Mutating a nanobody against a cyanobacterial S4 domain protein

The starting design is a nanobody set against a set of strands on its target, an RNA-binding S4 domain-containing protein from Cyanophyceae. All structures and mutational effects here are computed, and none has been measured in a laboratory.

Target: MTPQDNSEKILPKTVPDTSQDSSIKLDQFLKWAGAVQTGGEAKLLIQSGEVKVNGKMETRRGRKLLEGDRISVMGERFIVKLAELKSET

Starting nanobody: QVQLVESGGGLVQAGGSLRLSCAASRSDVSFDLMGWYRQAPGKQRELVADIYRDGNTNYADSVKGRFTIARDNAKNTAYLQMNSLKPEDTAVYYCNAVPAARFARSLWGQGTQVTVSS

Numbering runs sequentially along each chain and follows no antibody scheme. The binder's D50, in CDR2, forms salt bridges with target R70 and R77, while its Y37, L33, N96 and V98 gather around one or both arginines. CDR1 reaches target K81, and CDR3 extends to target E76 and the helical residues W32, E84 and E88. Each step mutates the template, meaning the best design so far. Mutated positions always belong to the binder.

Step 1. Relative to the template, R105Y is predicted to disfavor complex formation. R105, in CDR3, forms a salt bridge with E76 on a target strand. Tyrosine removes the positive charge and substitutes a rigid, bulky ring, either of which could spoil that pairing. The variant cannot be placed reliably on the target, and R105 stays.

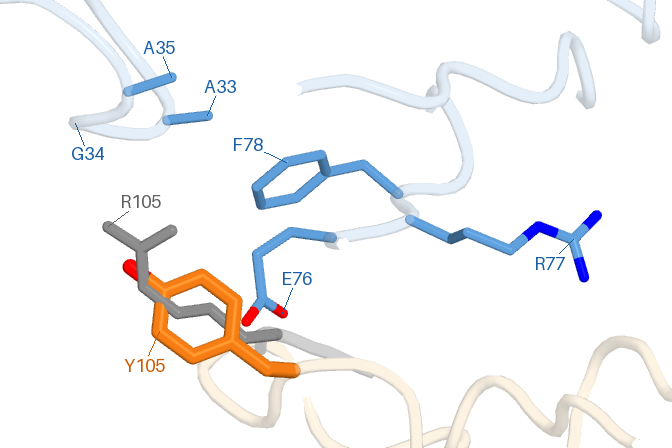
R105Y near target E76 and R77, with the old side chain gray, the new one orange and target residues blue. The close-ups each come from a single predicted structure, whose polar contacts are dashed; the description keeps to bonds found in a majority of the models.

Step 2. The F103L variant brings neither gain nor loss in predicted binding. F103, in CDR3, rests against target W32 and A33, and leucine reaches the same residues. A smaller hydrophobic side chain apparently serves as well as the aromatic ring. With nothing gained, the template keeps F103.

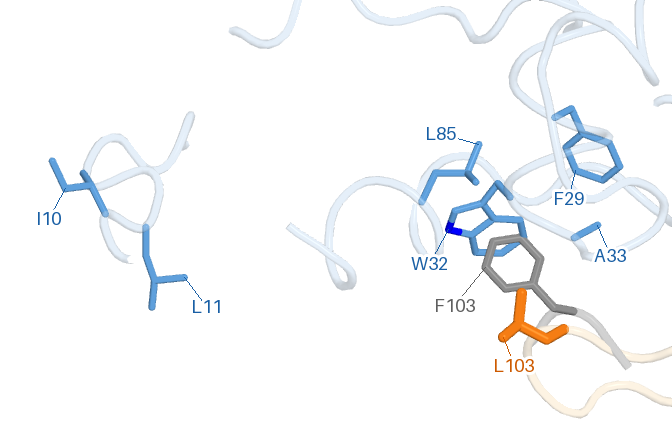
F103L beside target W32 and A33.

Step 3. For R105E, predicted affinity is lower than the template's. The mutation replaces the positive partner of target E76 with another carboxylate, so repulsion is a likely cause. No dependable binding arrangement emerges to confirm this, and the mutation is discarded.

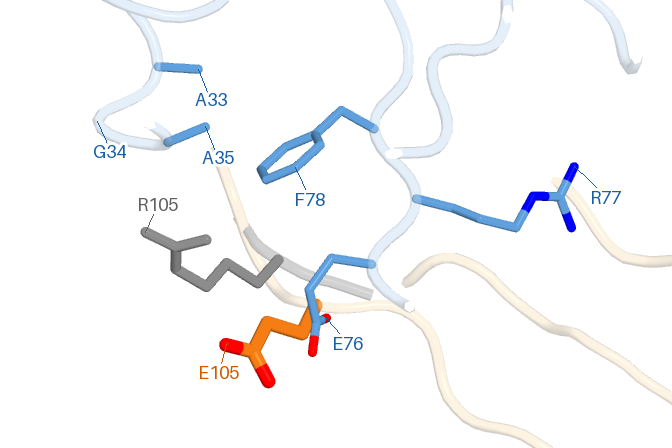
R105E near target E76 and R77.

Step 4. In silico, N96Y should lower affinity. N96, at the base of CDR3, lies against target R77 and hydrogen-bonds to it. Tyrosine is much longer than asparagine and may not fit among the binder residues already surrounding that arginine. The variant's placement is uncertain, and N96 is retained.

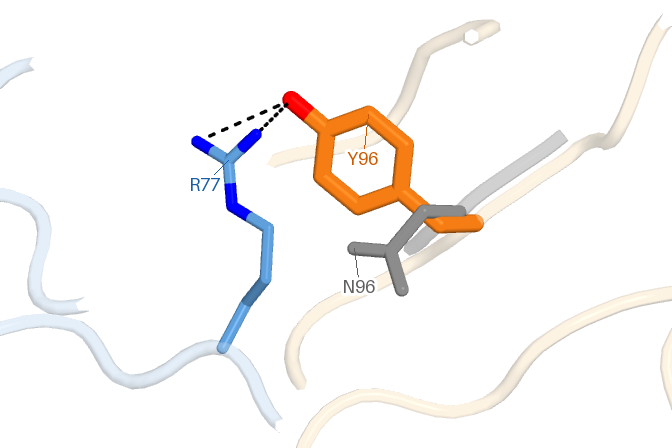
N96Y beside target R77.

Step 5. The predicted effect of Y52L/N58V is to boost binding. Both positions lie in CDR2. Y52 rests on target R70 and hydrogen-bonds to the backbone of target G68; leucine gives up that bond but touches target G68, R70 and I79. V58 keeps the asparagine's contact with target R70 and adds target N54. Compact nonpolar groups plausibly suit the hydrocarbon stem of R70 and the neighboring isoleucine.

The interface also shifts. Binder L47 meets target G55, and binder N56 hydrogen-bonds to target R70, while CDR3 loses hydrogen bonds to target K81 and R77 and the contact between its F103 and target W32. Neither mutation can be credited alone, and both enter the template.

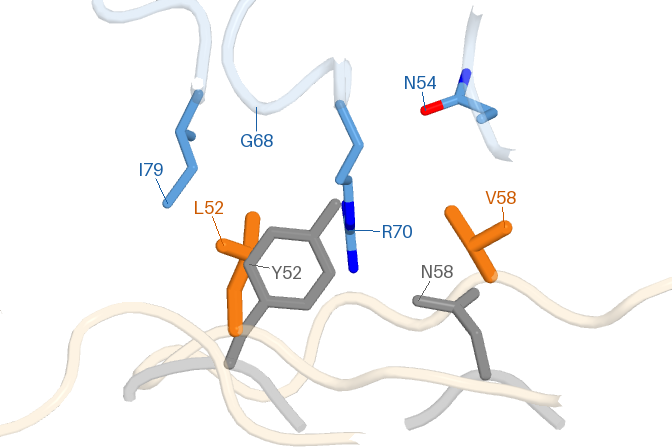
Y52L/N58V with target N54, G68, R70 and I79.

Step 6. R105H seems, by prediction, to favor complex formation. In the current template, R105 only grazes target E76. Histidine lies against that glutamate and hydrogen-bonds to it, suggesting that a shorter donor fits the spacing better. Tyrosine can also donate a hydrogen bond, but it is larger and was tried before CDR2 changed. H105 is carried forward.

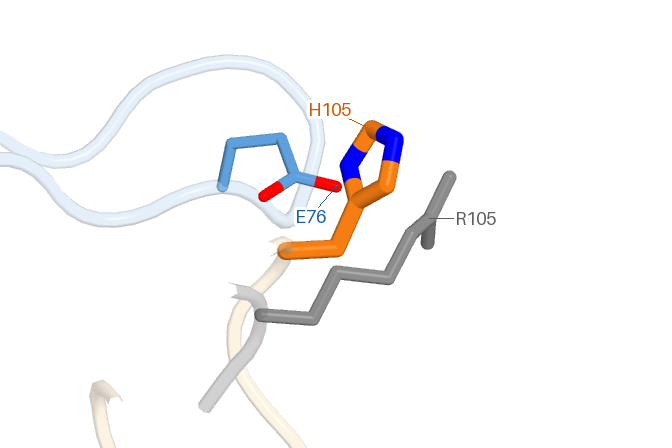
R105H beside target E76.

Step 7. The D50S variant is predicted to bind far worse. D50 sits against target R70 and R77 and makes salt bridges to both. Serine is shorter and neutral, so it probably leaves these neighboring positive charges without their shared partner. No reliable complex is found, and the template keeps D50.

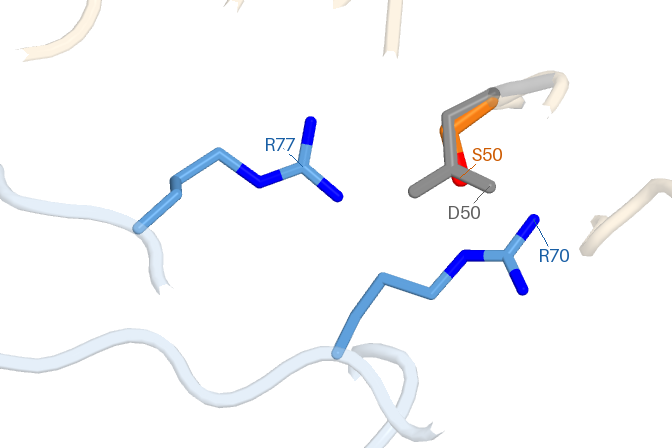
D50S with target R70 and R77, the variant laid onto the earlier design's pose.

Step 8. With N96I, predicted affinity falls far below the template's. The hydrogen bond from N96 to target R77 disappears, and isoleucine hardly reaches the arginine. Binder D50 also loses its salt bridge to R77, binder L33 its contact with R77, and binder H105 its close fit against target E76. New contacts from binder L52 to target G68 and binder R102 to target E84 do not compensate. Together with step 4, this suggests that a small polar residue here helps hold R77 in place. N96 stays.

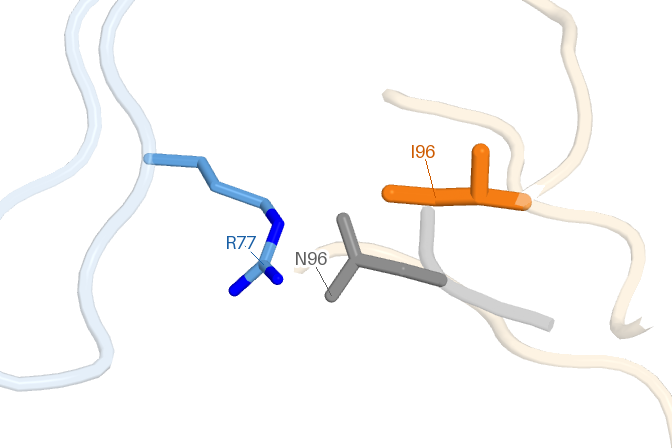
N96I beside target R77.

Step 9. In silico, S106T should raise affinity. S106, in CDR3, only brushes target G75, E76 and R77. Threonine lies against E76, hydrogen-bonds to it through both backbone and side chain, and bonds to the backbone of R77. It retains serine's hydroxyl, and its branching may steady the loop against the target strand. Although binder L33 loses contact with R77, T106 joins the template.

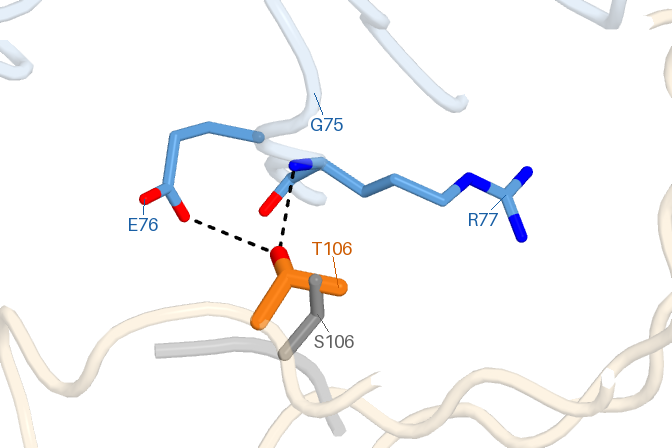
S106T with target G75, E76 and R77.

Step 10. What L33S is expected to do is reduce binding. L33, in CDR1, covers target R70 and I79, whereas serine reaches only I79. Binder Y37 also loses a hydrogen bond to target S72. Binder D32, D50 and L52 gain contacts, but these apparently cannot replace leucine's nonpolar cover. The template keeps L33.

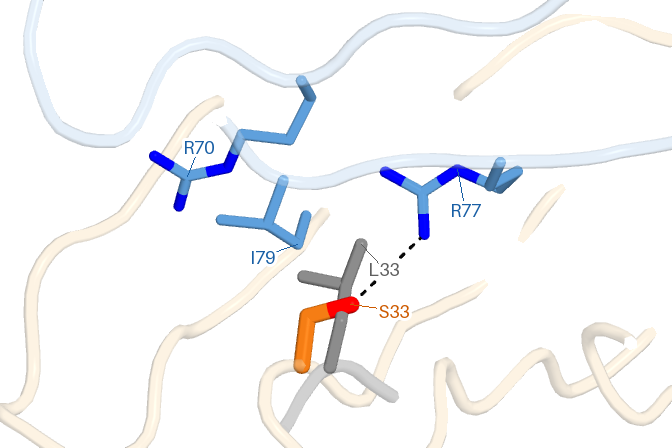
L33S with target R70, R77 and I79.

Step 11. Relative to the template, D32Y/V98W is predicted to strongly disfavor complex formation. D32, in CDR1, forms a salt bridge with K81 in a target loop, and V98, in CDR3, rests on target R77. Tyrosine removes the negative charge, and tryptophan may crowd the arginine. The variant has no trustworthy placement, the two effects cannot be separated, and neither mutation is kept.

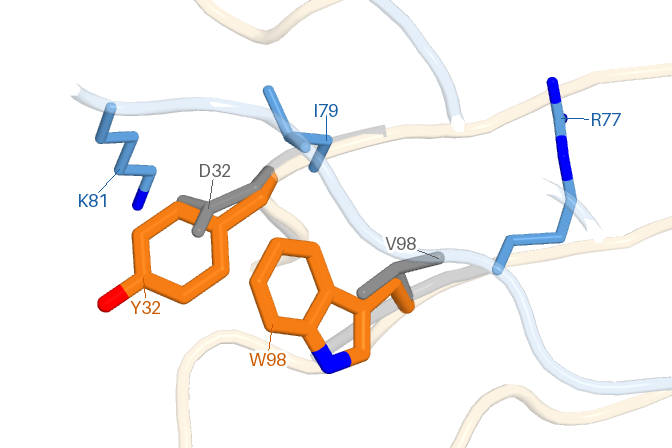
D32Y/V98W with target R77, I79 and K81, the variant laid onto the earlier design's pose.

Step 12. The L33R/R102Y variant is predicted to bind far worse. At position 33, a positive charge replaces the leucine lying on target R70 and I79, which invites repulsion. In CDR3, R102 leans on target W32 and pairs with target E88, a salt bridge that tyrosine cannot make. Either change could explain why no reliable complex forms in the prediction, and both are dropped.

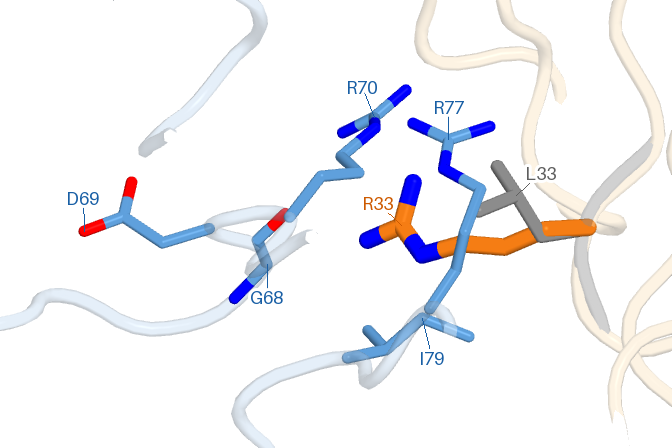
L33R near target R70, R77 and I79, the variant laid onto the earlier design's pose.

Step 13. For D50S/F103W, computed affinity is much lower than the template's. The salt bridges from D50 to target R70 and R77 are again removed, and the variant cannot be positioned with confidence. F103 has no lasting target contact in this template. Because D50S alone causes a large loss, the result says little about tryptophan, except that it offers no rescue. The template is unchanged.

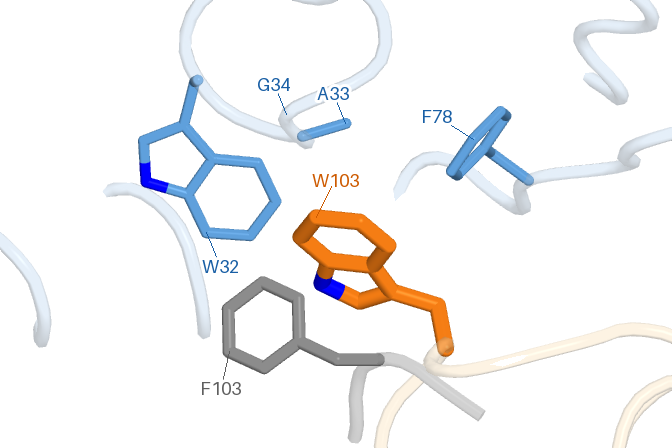
F103W near target W32 and A33, the variant laid onto the earlier design's pose.

Step 14. In silico, I51V should leave affinity about the same. Although position 51 lies between two interface residues of CDR2, both isoleucine and valine make only glancing contact with target R70. Removing one carbon therefore seems to matter little, and I51 remains.

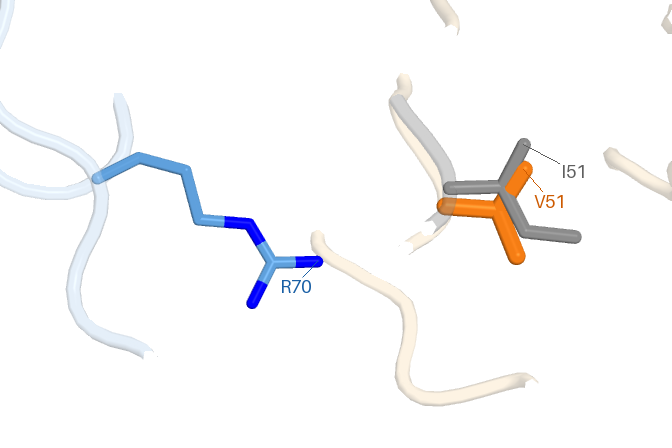
I51V near target R70.

Step 15. The predicted effect of D50E is to reduce binding sharply. Glutamate keeps the negative charge that pairs with target R70 and R77 but carries it one carbon farther out. As with serine, no dependable complex results. The site thus appears to need both the charge and the short reach of aspartate, which is retained.

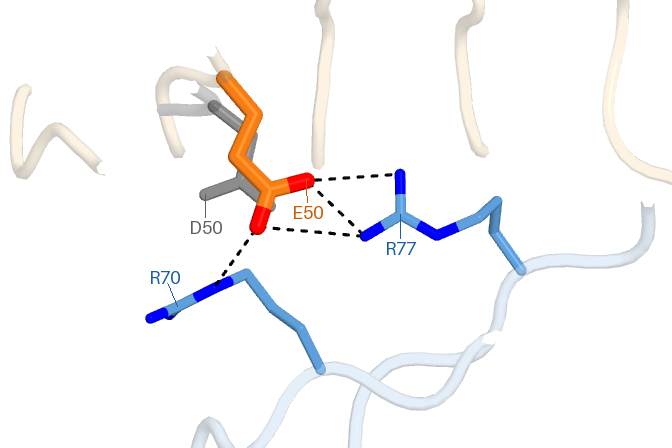
D50E with target R70 and R77.

Step 16. R102V/T106D seems, by prediction, to strongly disfavor complex formation. V102 keeps neither the arginine's contact with target W32 nor its salt bridge to target E88. D106 loses threonine's hydrogen bonds to target E76 and R77 and only skims R77, perhaps because E76 repels it. Binder H105 also parts from E76, and binder V98 from R77. Much of CDR3's hold is gone, though the loss cannot be assigned to one mutation. Both are discarded.

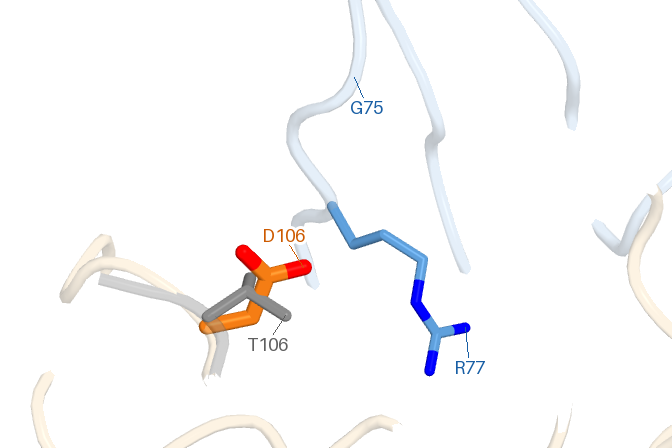
T106D with target G75 and R77, the old binder laid onto the new pose.

Step 17. The L52I variant is predicted to bind worse. Leucine touches target R70 and I79, but its isomer keeps only I79. Binder Y37 loses its hydrogen bond to target S72, while binder L33 regains target R77. Since the two side chains are similarly hydrophobic, the position of the branch probably matters. L52 stays.

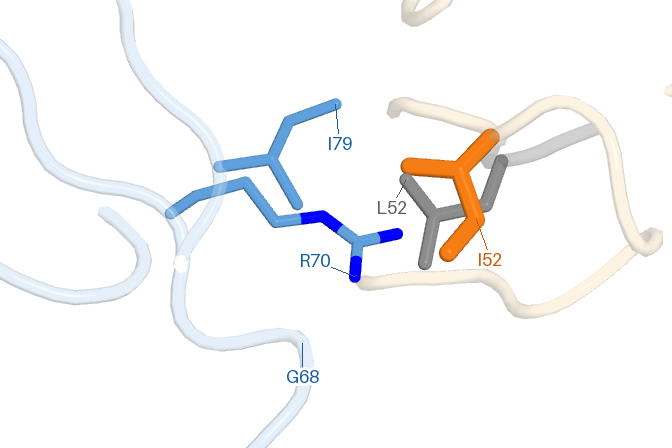
L52I with target G68, R70 and I79.

Step 18. With V58E, predicted affinity is lower than the template's. Valine touches target N54 and R70. Glutamate still lies against R70 but forms no salt bridge with it and loses N54. An unpaired charge seems a poor exchange for a compact nonpolar contact, even beside an arginine. V58 is kept.

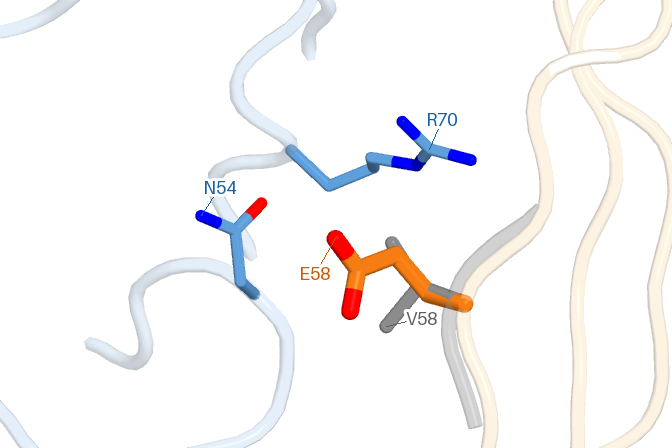
V58E with target N54 and R70.

Step 19. In silico, L52G should lower affinity. Without a side chain, position 52 loses target I79 and scarcely meets target R70, and the bond from binder Y37 to target S72 is lost again. As in step 17, the result suggests that leucine is useful because it spans R70 and I79. The template keeps L52.

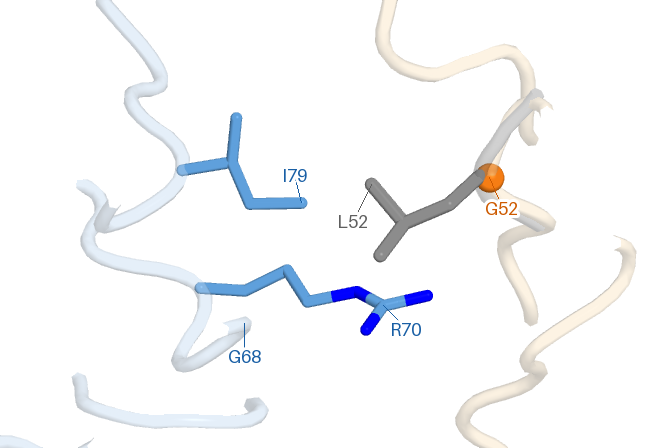
L52G with target G68, R70 and I79.

The best design overall is the template from step 9, carrying Y52L/N58V/R105H/S106T. It is predicted to bind far better than the starting design, and its interface is modelled with confidence.

Final nanobody: QVQLVESGGGLVQAGGSLRLSCAASRSDVSFDLMGWYRQAPGKQRELVADILRDGNTVYADSVKGRFTIARDNAKNTAYLQMNSLKPEDTAVYYCNAVPAARFAHTLWGQGTQVTVSS

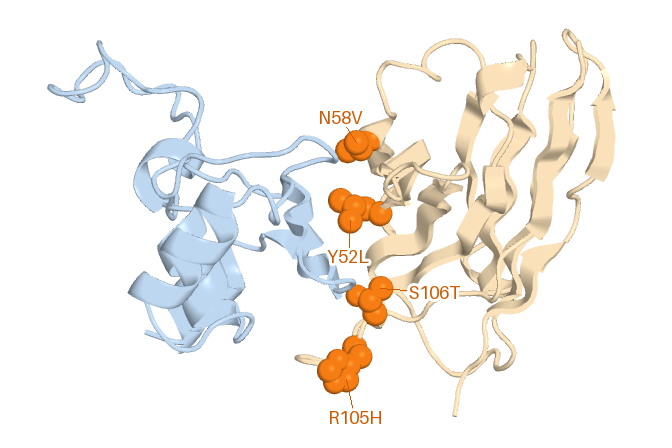
The final complex, with the target pale blue, the binder pale orange and the side chains that differ from the start shown as orange spheres.

The predictions favor a binder organized around target R70 and R77. Aspartate at binder position 50 pairs with both, and a small polar asparagine at 96 hydrogen-bonds to R77, supported by binder Y37 and V98. Around this center, they favor leucines at 33 and 52 to cover target R70 and I79, and valine at 58 against target N54 and R70. Target E76 is best served by modestly sized hydrogen-bond donors, histidine at 105 and threonine at 106. At the edges, binder D32 and R102 pair with target K81 and E88, although neither is tested alone. Positions 51 and 103 tolerate the conservative changes tried.

The predictions argue against neutralizing or lengthening D50, placing a bulky or nonpolar residue at 96, shrinking either leucine, or rebranching the one at 52. They also disfavor glutamate at 58, tyrosine at 105, and acidic side chains facing target E76.